# Side-chain requirements of a minibinder for a PepSY-like protein

A site that mixes aromatic and aliphatic side chains with carboxylates and exposed backbone poses a double problem: a binder must cover the nonpolar surface while accommodating the polar groups beside it. Here the site belongs to a putative beta-lactamase-inhibitor-like PepSY-like domain-containing protein from Roseivirga, and the binder is a 63-residue helical miniprotein. Every structure and every effect on binding described below is computed rather than measured.

Target sequence: MEHIKSHAAYKFFERIYRPELMILLYFFYLTACAPSNGNKGKFDEAVETFQRQYPNGEDSEWEEDDKGNLEVNFKLKGDKYRADYDLNGNWIETEKSVKWSDLPPVVQNKIEAEYDKDDITEIEWVDHKTKGKFYDVEFKREGKNMDVEYSFSGEKIME

Starting binder sequence: PSNLPPEERARAQERMASLYLNIYTLYLRQISPDISDEQFDASESSIEDYSDEYFILQDLVNQ

Folding the sequences together gives this model.
Amino acid sequence: MEHIKSHAAYKFFERIYRPELMILLYFFYLTACAPSNGNKGKFDEAVETFQRQYPNGEDSEWEEDDKGNLEVNFKLKGDKYRADYDLNGNWIETEKSVKWSDLPPVVQNKIEAEYDKDDITEIEWVDHKTKGKFYDVEFKREGKNMDVEYSFSGEKIME
Amino acid sequence: PSNLPPEERARAQERMASLYLNIYTLYLRQISPDISDEQFDASESSIEDYSDEYFILQDLVNQ
């Protein structure tokens, strides 16, 4: 069966790739959408990488951070995730919100030896392209909250 | 004609980039061979909403 092609997406892309639009969006096109060499696929590459990594991701919503990286918030089976990509579409890291009970017991024990678990405001499982896999545990503090990164064996990851 | 302050222009342009990414992500899902009619129609509605916002912001930025 031939599926109906997306009419809304076709209309959008046909409208935005007019030459006049590229001139008026000069700053965004050069830094966010299209580099100076006319490579319109930078954002497309991040989306394509995301779709290959997480084909079943639901409720995806993209944001650009203040460093120029691309973030997508999404869900898998009800769990909240965020993935980060650079402006070339290369994956940087993926984070998953987790609960205290999801932490390995060795990590729980290390945290309780030094901190009060009731001070925890957020726990994330992180898969980072160069740092590997770890837990990022945020604790409330006077002023600004503090993040501590733990390996799966419970050792703190320094700098 | 109304010119946005630089900070407001930058935020609008950042939102436009996010809307583009959301639309393309939904488009890639729509062309998936496994897409259901319900998923396709939901994506179509979301793309229309994102597209409307994109062009509202574009008009603001271009004024």

Each candidate makes one change to the binder and is compared with the parent sequence, meaning the best design up to that point.

## 1. Y to F at position 24

Binder Y24, in helix 1, lies against target F13, D44, V47 and E48 and hydrogen-bonds to E48. With phenylalanine here, the binder is expected to bind less tightly. No reliable pose emerges, but the missing hydroxyl suggests that the bond to E48 matters.

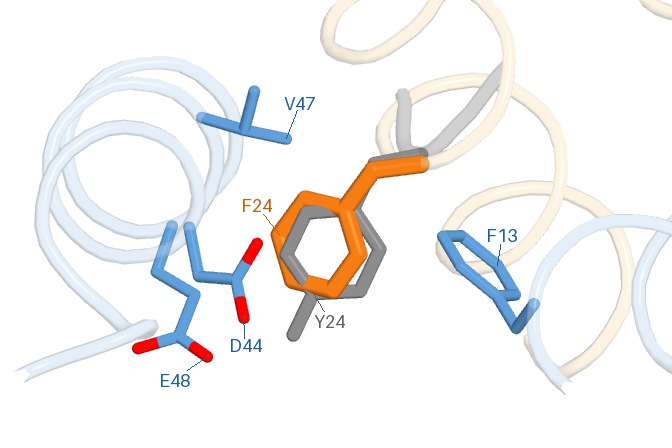
Y to F at position 24 is overlaid on the parent pose, with the old side chain gray, the new one orange, and target F13, D44, V47 and E48 blue. Here and below, any dashes link polar atoms that lie close in one sampled model; only those that persist from model to model count as bonds in the text.

## 2. L to F at position 28

One turn along, binder L28 rests on target V47 and E48. Carrying phenylalanine instead, the binder is predicted to attach less firmly. Its placement is uncertain; a rigid ring may fit this surface less well than the smaller leucine.

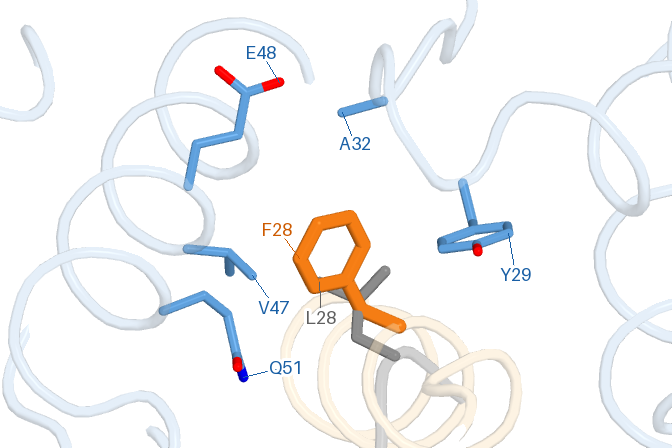
L to F at position 28 is shown with target Y29, A32, V47, E48 and Q51.

## 3. I to E at position 23

Binder I23, in helix 1, contacts target F12 and F13. Assessed for target binding, the glutamate candidate is predicted to bind less strongly than the parent sequence. Its contacts are unresolved, but a carboxylate is probably a poor partner for two nonpolar rings.

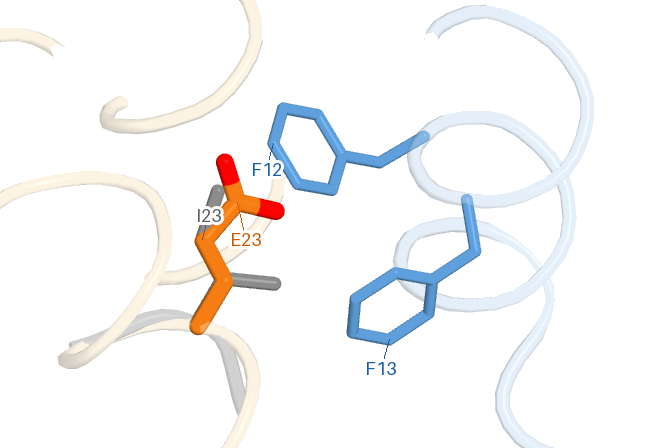
I to E at position 23 is overlaid on the parent pose beside target F12 and F13.

## 4. N to L at position 22

Binder N22, in helix 1, touches target strand residues E61 and W62 and hydrogen-bonds to the W62 backbone. In this binder, leucine reduces predicted binding. No dependable complex results. Leucine is similar in size but cannot make that bond, which may explain the loss.

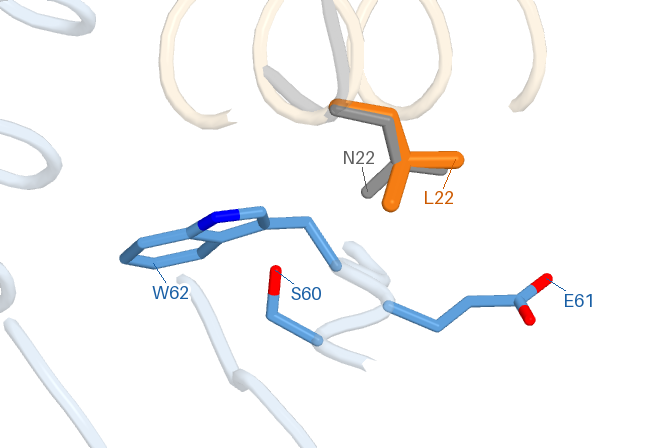
N to L at position 22 is overlaid on the parent pose beside target S60, E61 and W62.

## 5. R to L at position 29

Binder R29, in helix 1, hydrogen-bonds to the backbone of target loop residue G57. With leucine, the binder is expected to bind less tightly. The new geometry is uncertain, though reaching this loop plausibly takes a long hydrogen-bond donor.

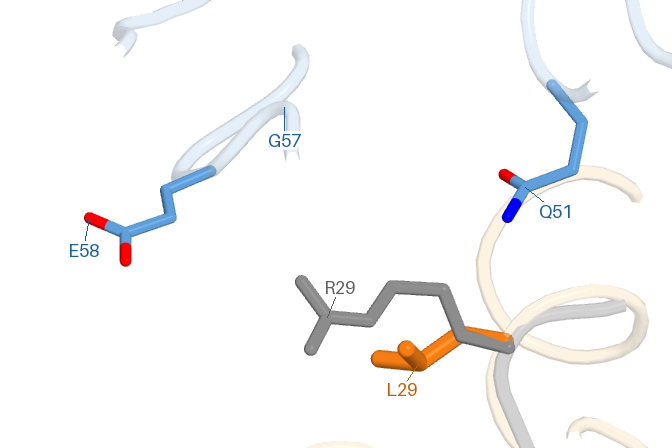
R to L at position 29 is overlaid on the parent pose near target Q51, G57 and E58.

## 6. T to W at position 25

Binder T25, in helix 1, meets target F50 and hydrogen-bonds to target W62. Carrying tryptophan, the binder is predicted to attach less firmly. It cannot be placed reliably; the indole probably crowds a space suited to a small polar residue.

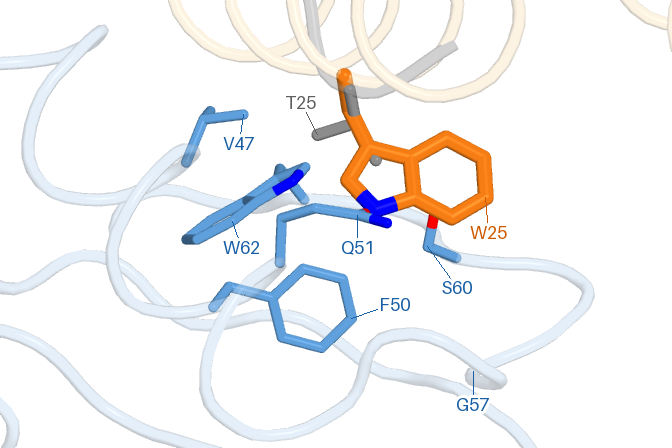
T to W at position 25 is overlaid on the parent pose among target residues including V47, F50, Q51 and W62.

## 7. Q to F at position 13

Binder Q13, in helix 1, has no persistent target contact. The phenylalanine candidate is computed to bind less strongly than the parent sequence. Its pose is uncertain, and the known contacts do not explain the loss.

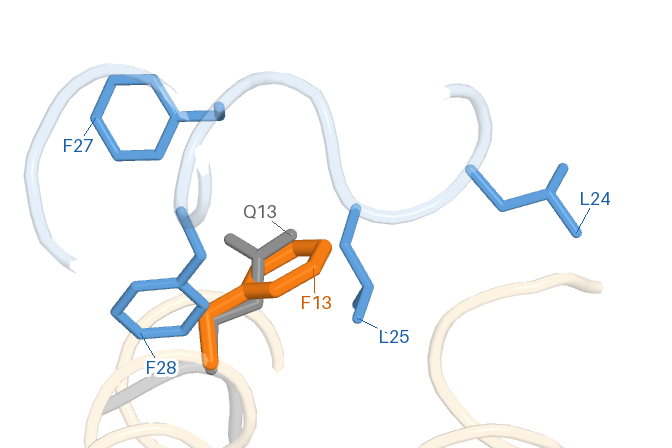
Q to F at position 13 is overlaid on the parent pose with target L24, L25, F27 and F28.

## 8. Y to Q at position 20

Binder Y20, in helix 1, nestles among target F12, F13, I16, Y17 and D44, hydrogen-bonding to the last two. Glutamine here reduces modelled binding. New contacts cannot be assigned, but an amide presumably cannot replace the ring's broad packing surface.

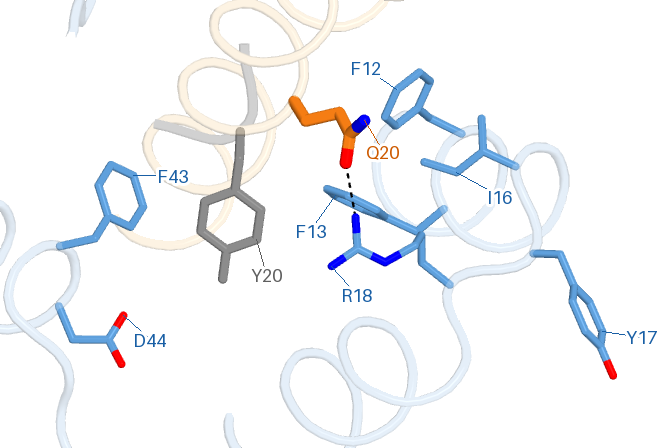
Y to Q at position 20 is shown with target residues including F12, F13, I16, Y17 and D44.

## 9. L to F at position 21

Binder L21, in helix 1, sits against a hydrophobic cluster of target F43, V47, W62 and L70. With phenylalanine, binding is expected to be less tight. No trustworthy pose is available. Since both residues are nonpolar, size or shape is the likely difficulty.

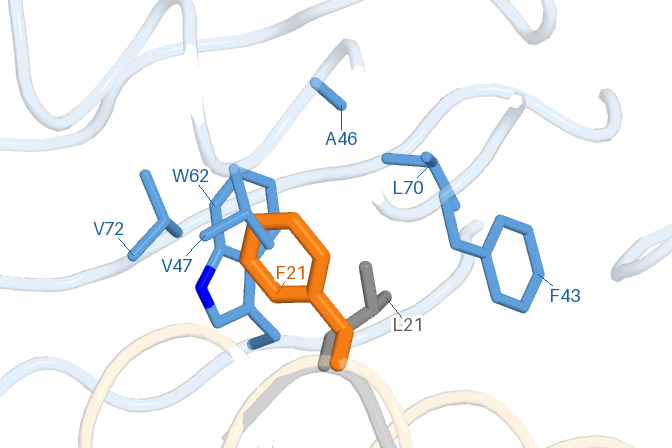
L to F at position 21 is overlaid on the parent pose among target residues including F43, V47, W62 and L70.

## 10. N to T at position 22

This change replaces the binder amide that bonds to the target W62 backbone. Carrying threonine, the binder is predicted to attach less firmly. The arrangement is unresolved; threonine can hydrogen-bond, but its hydroxyl may fall short of the strand.

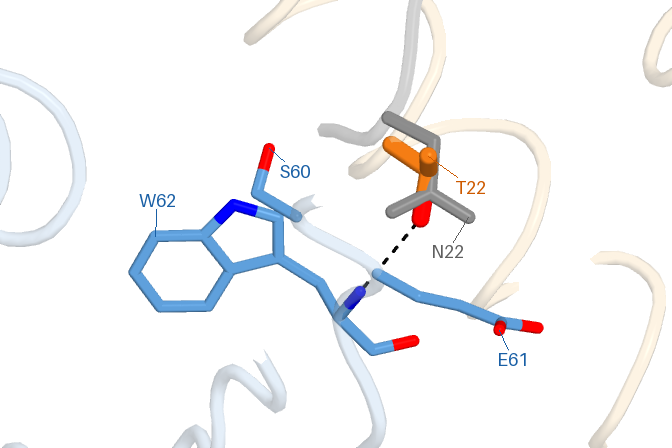
N to T at position 22 is shown with target S60, E61 and W62.

## 11. N to R at position 22

Arginine puts a positive charge where binder N22 touches target E61 and W62. This candidate is predicted to bind less strongly than the parent sequence. Modelling establishes no pose, and thus no salt bridge. Any attraction to E61 apparently fails to make up for asparagine's compact hydrogen-bonding geometry.

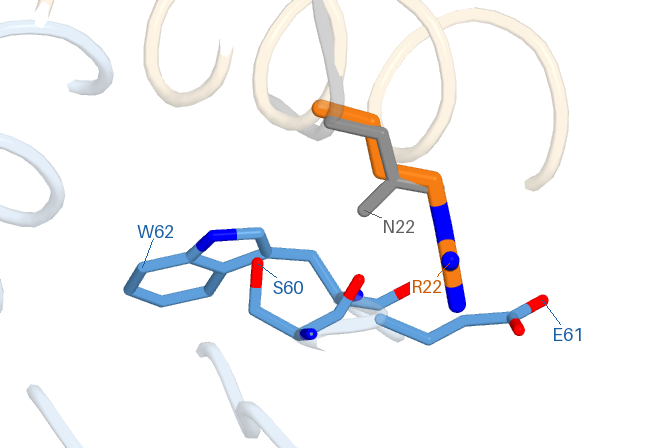
N to R at position 22 is overlaid on the parent pose beside target S60, E61 and W62.

## 12. N to Y at position 22

Tyrosine brings a ring and a hydroxyl to the place where binder N22 meets target E61 and W62. In this binder, the change reduces computed binding. The pose is again uncertain. Together, the leucine, threonine, arginine and tyrosine results suggest that the strand favors a hydrogen-bonding group at asparagine's particular reach. The starting design remains the parent sequence.

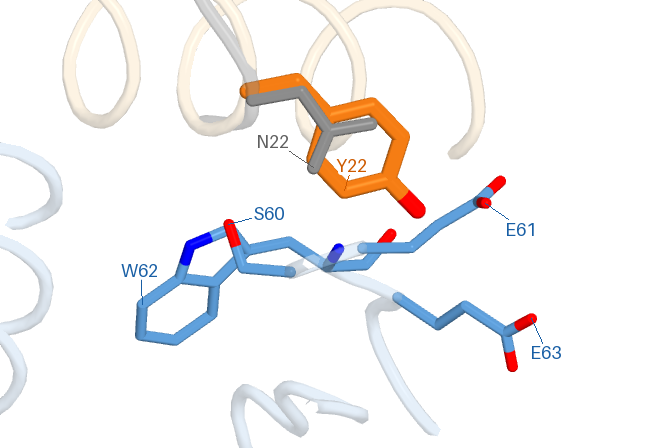
N to Y at position 22 is overlaid on the parent pose beside target S60, E61, W62 and E63.

## 13. E to D at position 44

Binder E44, in helix 2, hydrogen-bonds to target S6 and the backbone of target H7 and A8, and also packs against A8. With aspartate, the binder is expected to bind more tightly, and the change is carried forward.

Binder D44 keeps these contacts except the bond to H7. Elsewhere, binder E14 now lies near the like-charged target E64, and binder N22 stops packing against target W62. These shifts do not explain the gain. Possibly the shorter carboxylate gives up less flexibility when it caps the start of the target helix.

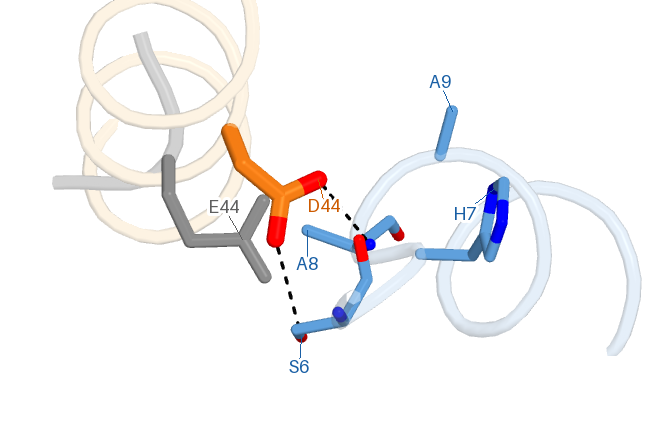
E to D at position 44 is shown with target S6, H7, A8 and A9.

## 14. L to K at position 21

Lysine replaces the binder leucine that contacts target F43, V47, W62 and L70. Carrying it, the binder is predicted to attach far less firmly. No credible pose emerges, and burying a charge in this cluster is probably costly. Alongside the phenylalanine result, this points to a need for both nonpolar character and suitable shape, and leucine stays.

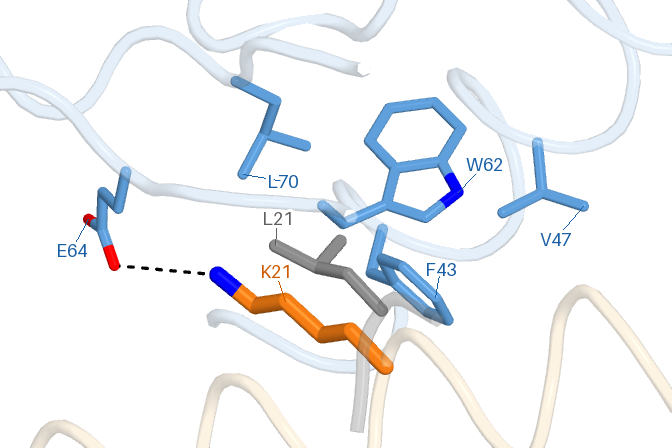
L to K at position 21 is shown with target F43, V47, W62, E64 and L70.

## 15. E to K at position 14

Binder E14, in helix 1, sits close to another negative charge, target E64. The lysine candidate is predicted to bind more strongly than the parent sequence and replaces it. Binder K14 only grazes target E64 and D65, while binder Y20 loses its packing against target F13 in this model. The gain likely reflects relief of repulsion and general attraction to the acidic patch, since no salt bridge appears.

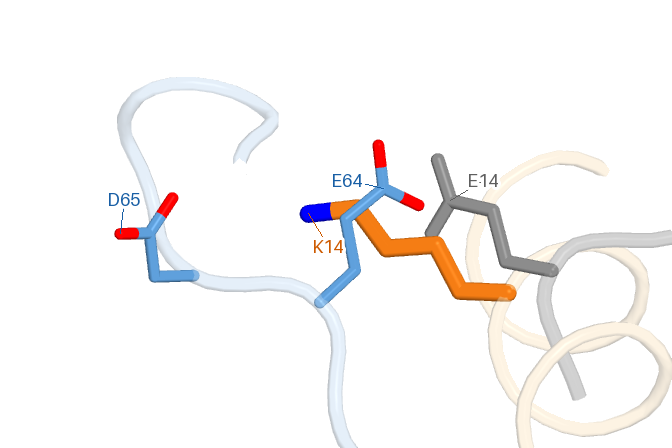
E to K at position 14 is shown with target E64 and D65.

## 16. A to L at position 17

Binder A17, in helix 1, touches target F43. In this binder, leucine boosts predicted binding and is retained. Binder L17 keeps the F43 contact and also reaches target E64, suggesting that it covers surface beyond the reach of a methyl group.

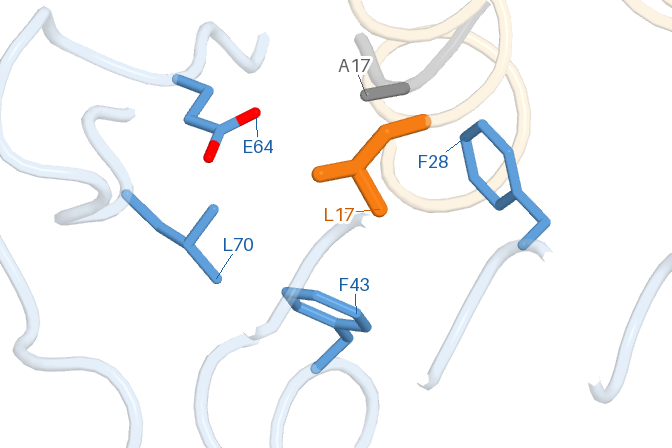
A to L at position 17 is shown with target F28, F43, E64 and L70.

## 17. Q to E at position 58

Binder Q58, in helix 2, makes no sustained contact with the target. With glutamate, the binder is expected to bind far less tightly, so glutamine stays. The complex cannot be modelled with confidence, and the contacts offer no explanation for so large a loss.

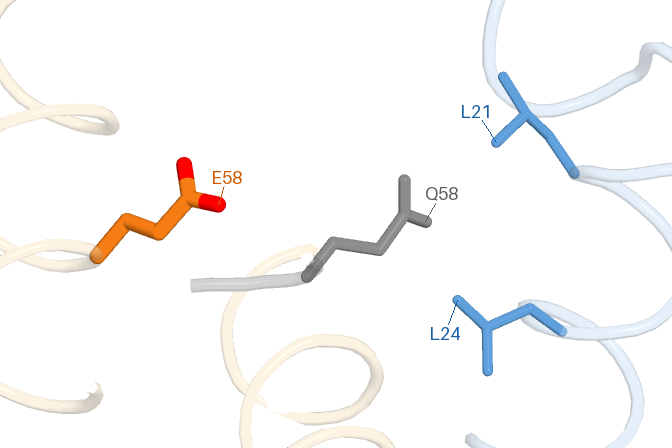
Q to E at position 58 is overlaid on the parent pose with target L21 and L24.

## The resulting design and the target's preferences

The best design is candidate 16, which combines E to D at position 44, E to K at position 14 and A to L at position 17. It is predicted to bind far better than the starting design, and its interface is modelled with confidence.

Final binder sequence: PSNLPPEERARAQKRMLSLYLNIYTLYLRQISPDISDEQFDASDSSIEDYSDEYFILQDLVNQ

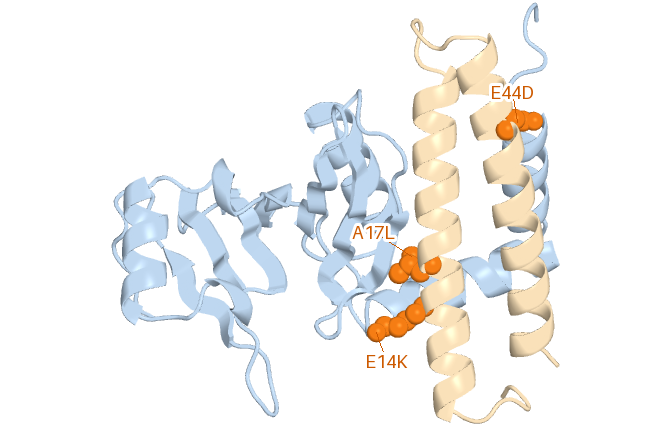
The whole final complex is shown with the target pale blue, the binder pale orange, and side chains that differ from the start as orange spheres.

The predictions favor a closely fitted nonpolar face on binder helix 1. Leucines at positions 17, 21 and 28 together cover target F43, V47, W62 and L70, and isoleucine at 23 meets target F12. Tyrosines at 20 and 24 combine packing with hydrogen bonds to target D44 and E48, respectively. Alongside this face, the favored polar residues are asparagine at 22 for the target W62 backbone, threonine at 25 for W62, arginine at 29 for target Q51 and the G57 backbone, and lysine at 14 beside target E64.

On helix 2, the predictions favor aspartate at 44, bonded to the target A8 backbone. Binder I47, S51, Y54 and F55 pack along the same target helix, although no candidate tests them.

The models disfavor bulkier aromatic residues at binder positions 21, 25 and 28, lysine at 21 or glutamate at 23 against nonpolar surface, an acid facing target E64, and replacement of the hydrogen-bonding side chains at 20, 22, 24 and 29. They also prefer glutamine to phenylalanine at 13 and to glutamate at 58, so a position without steady contacts is not necessarily free to vary.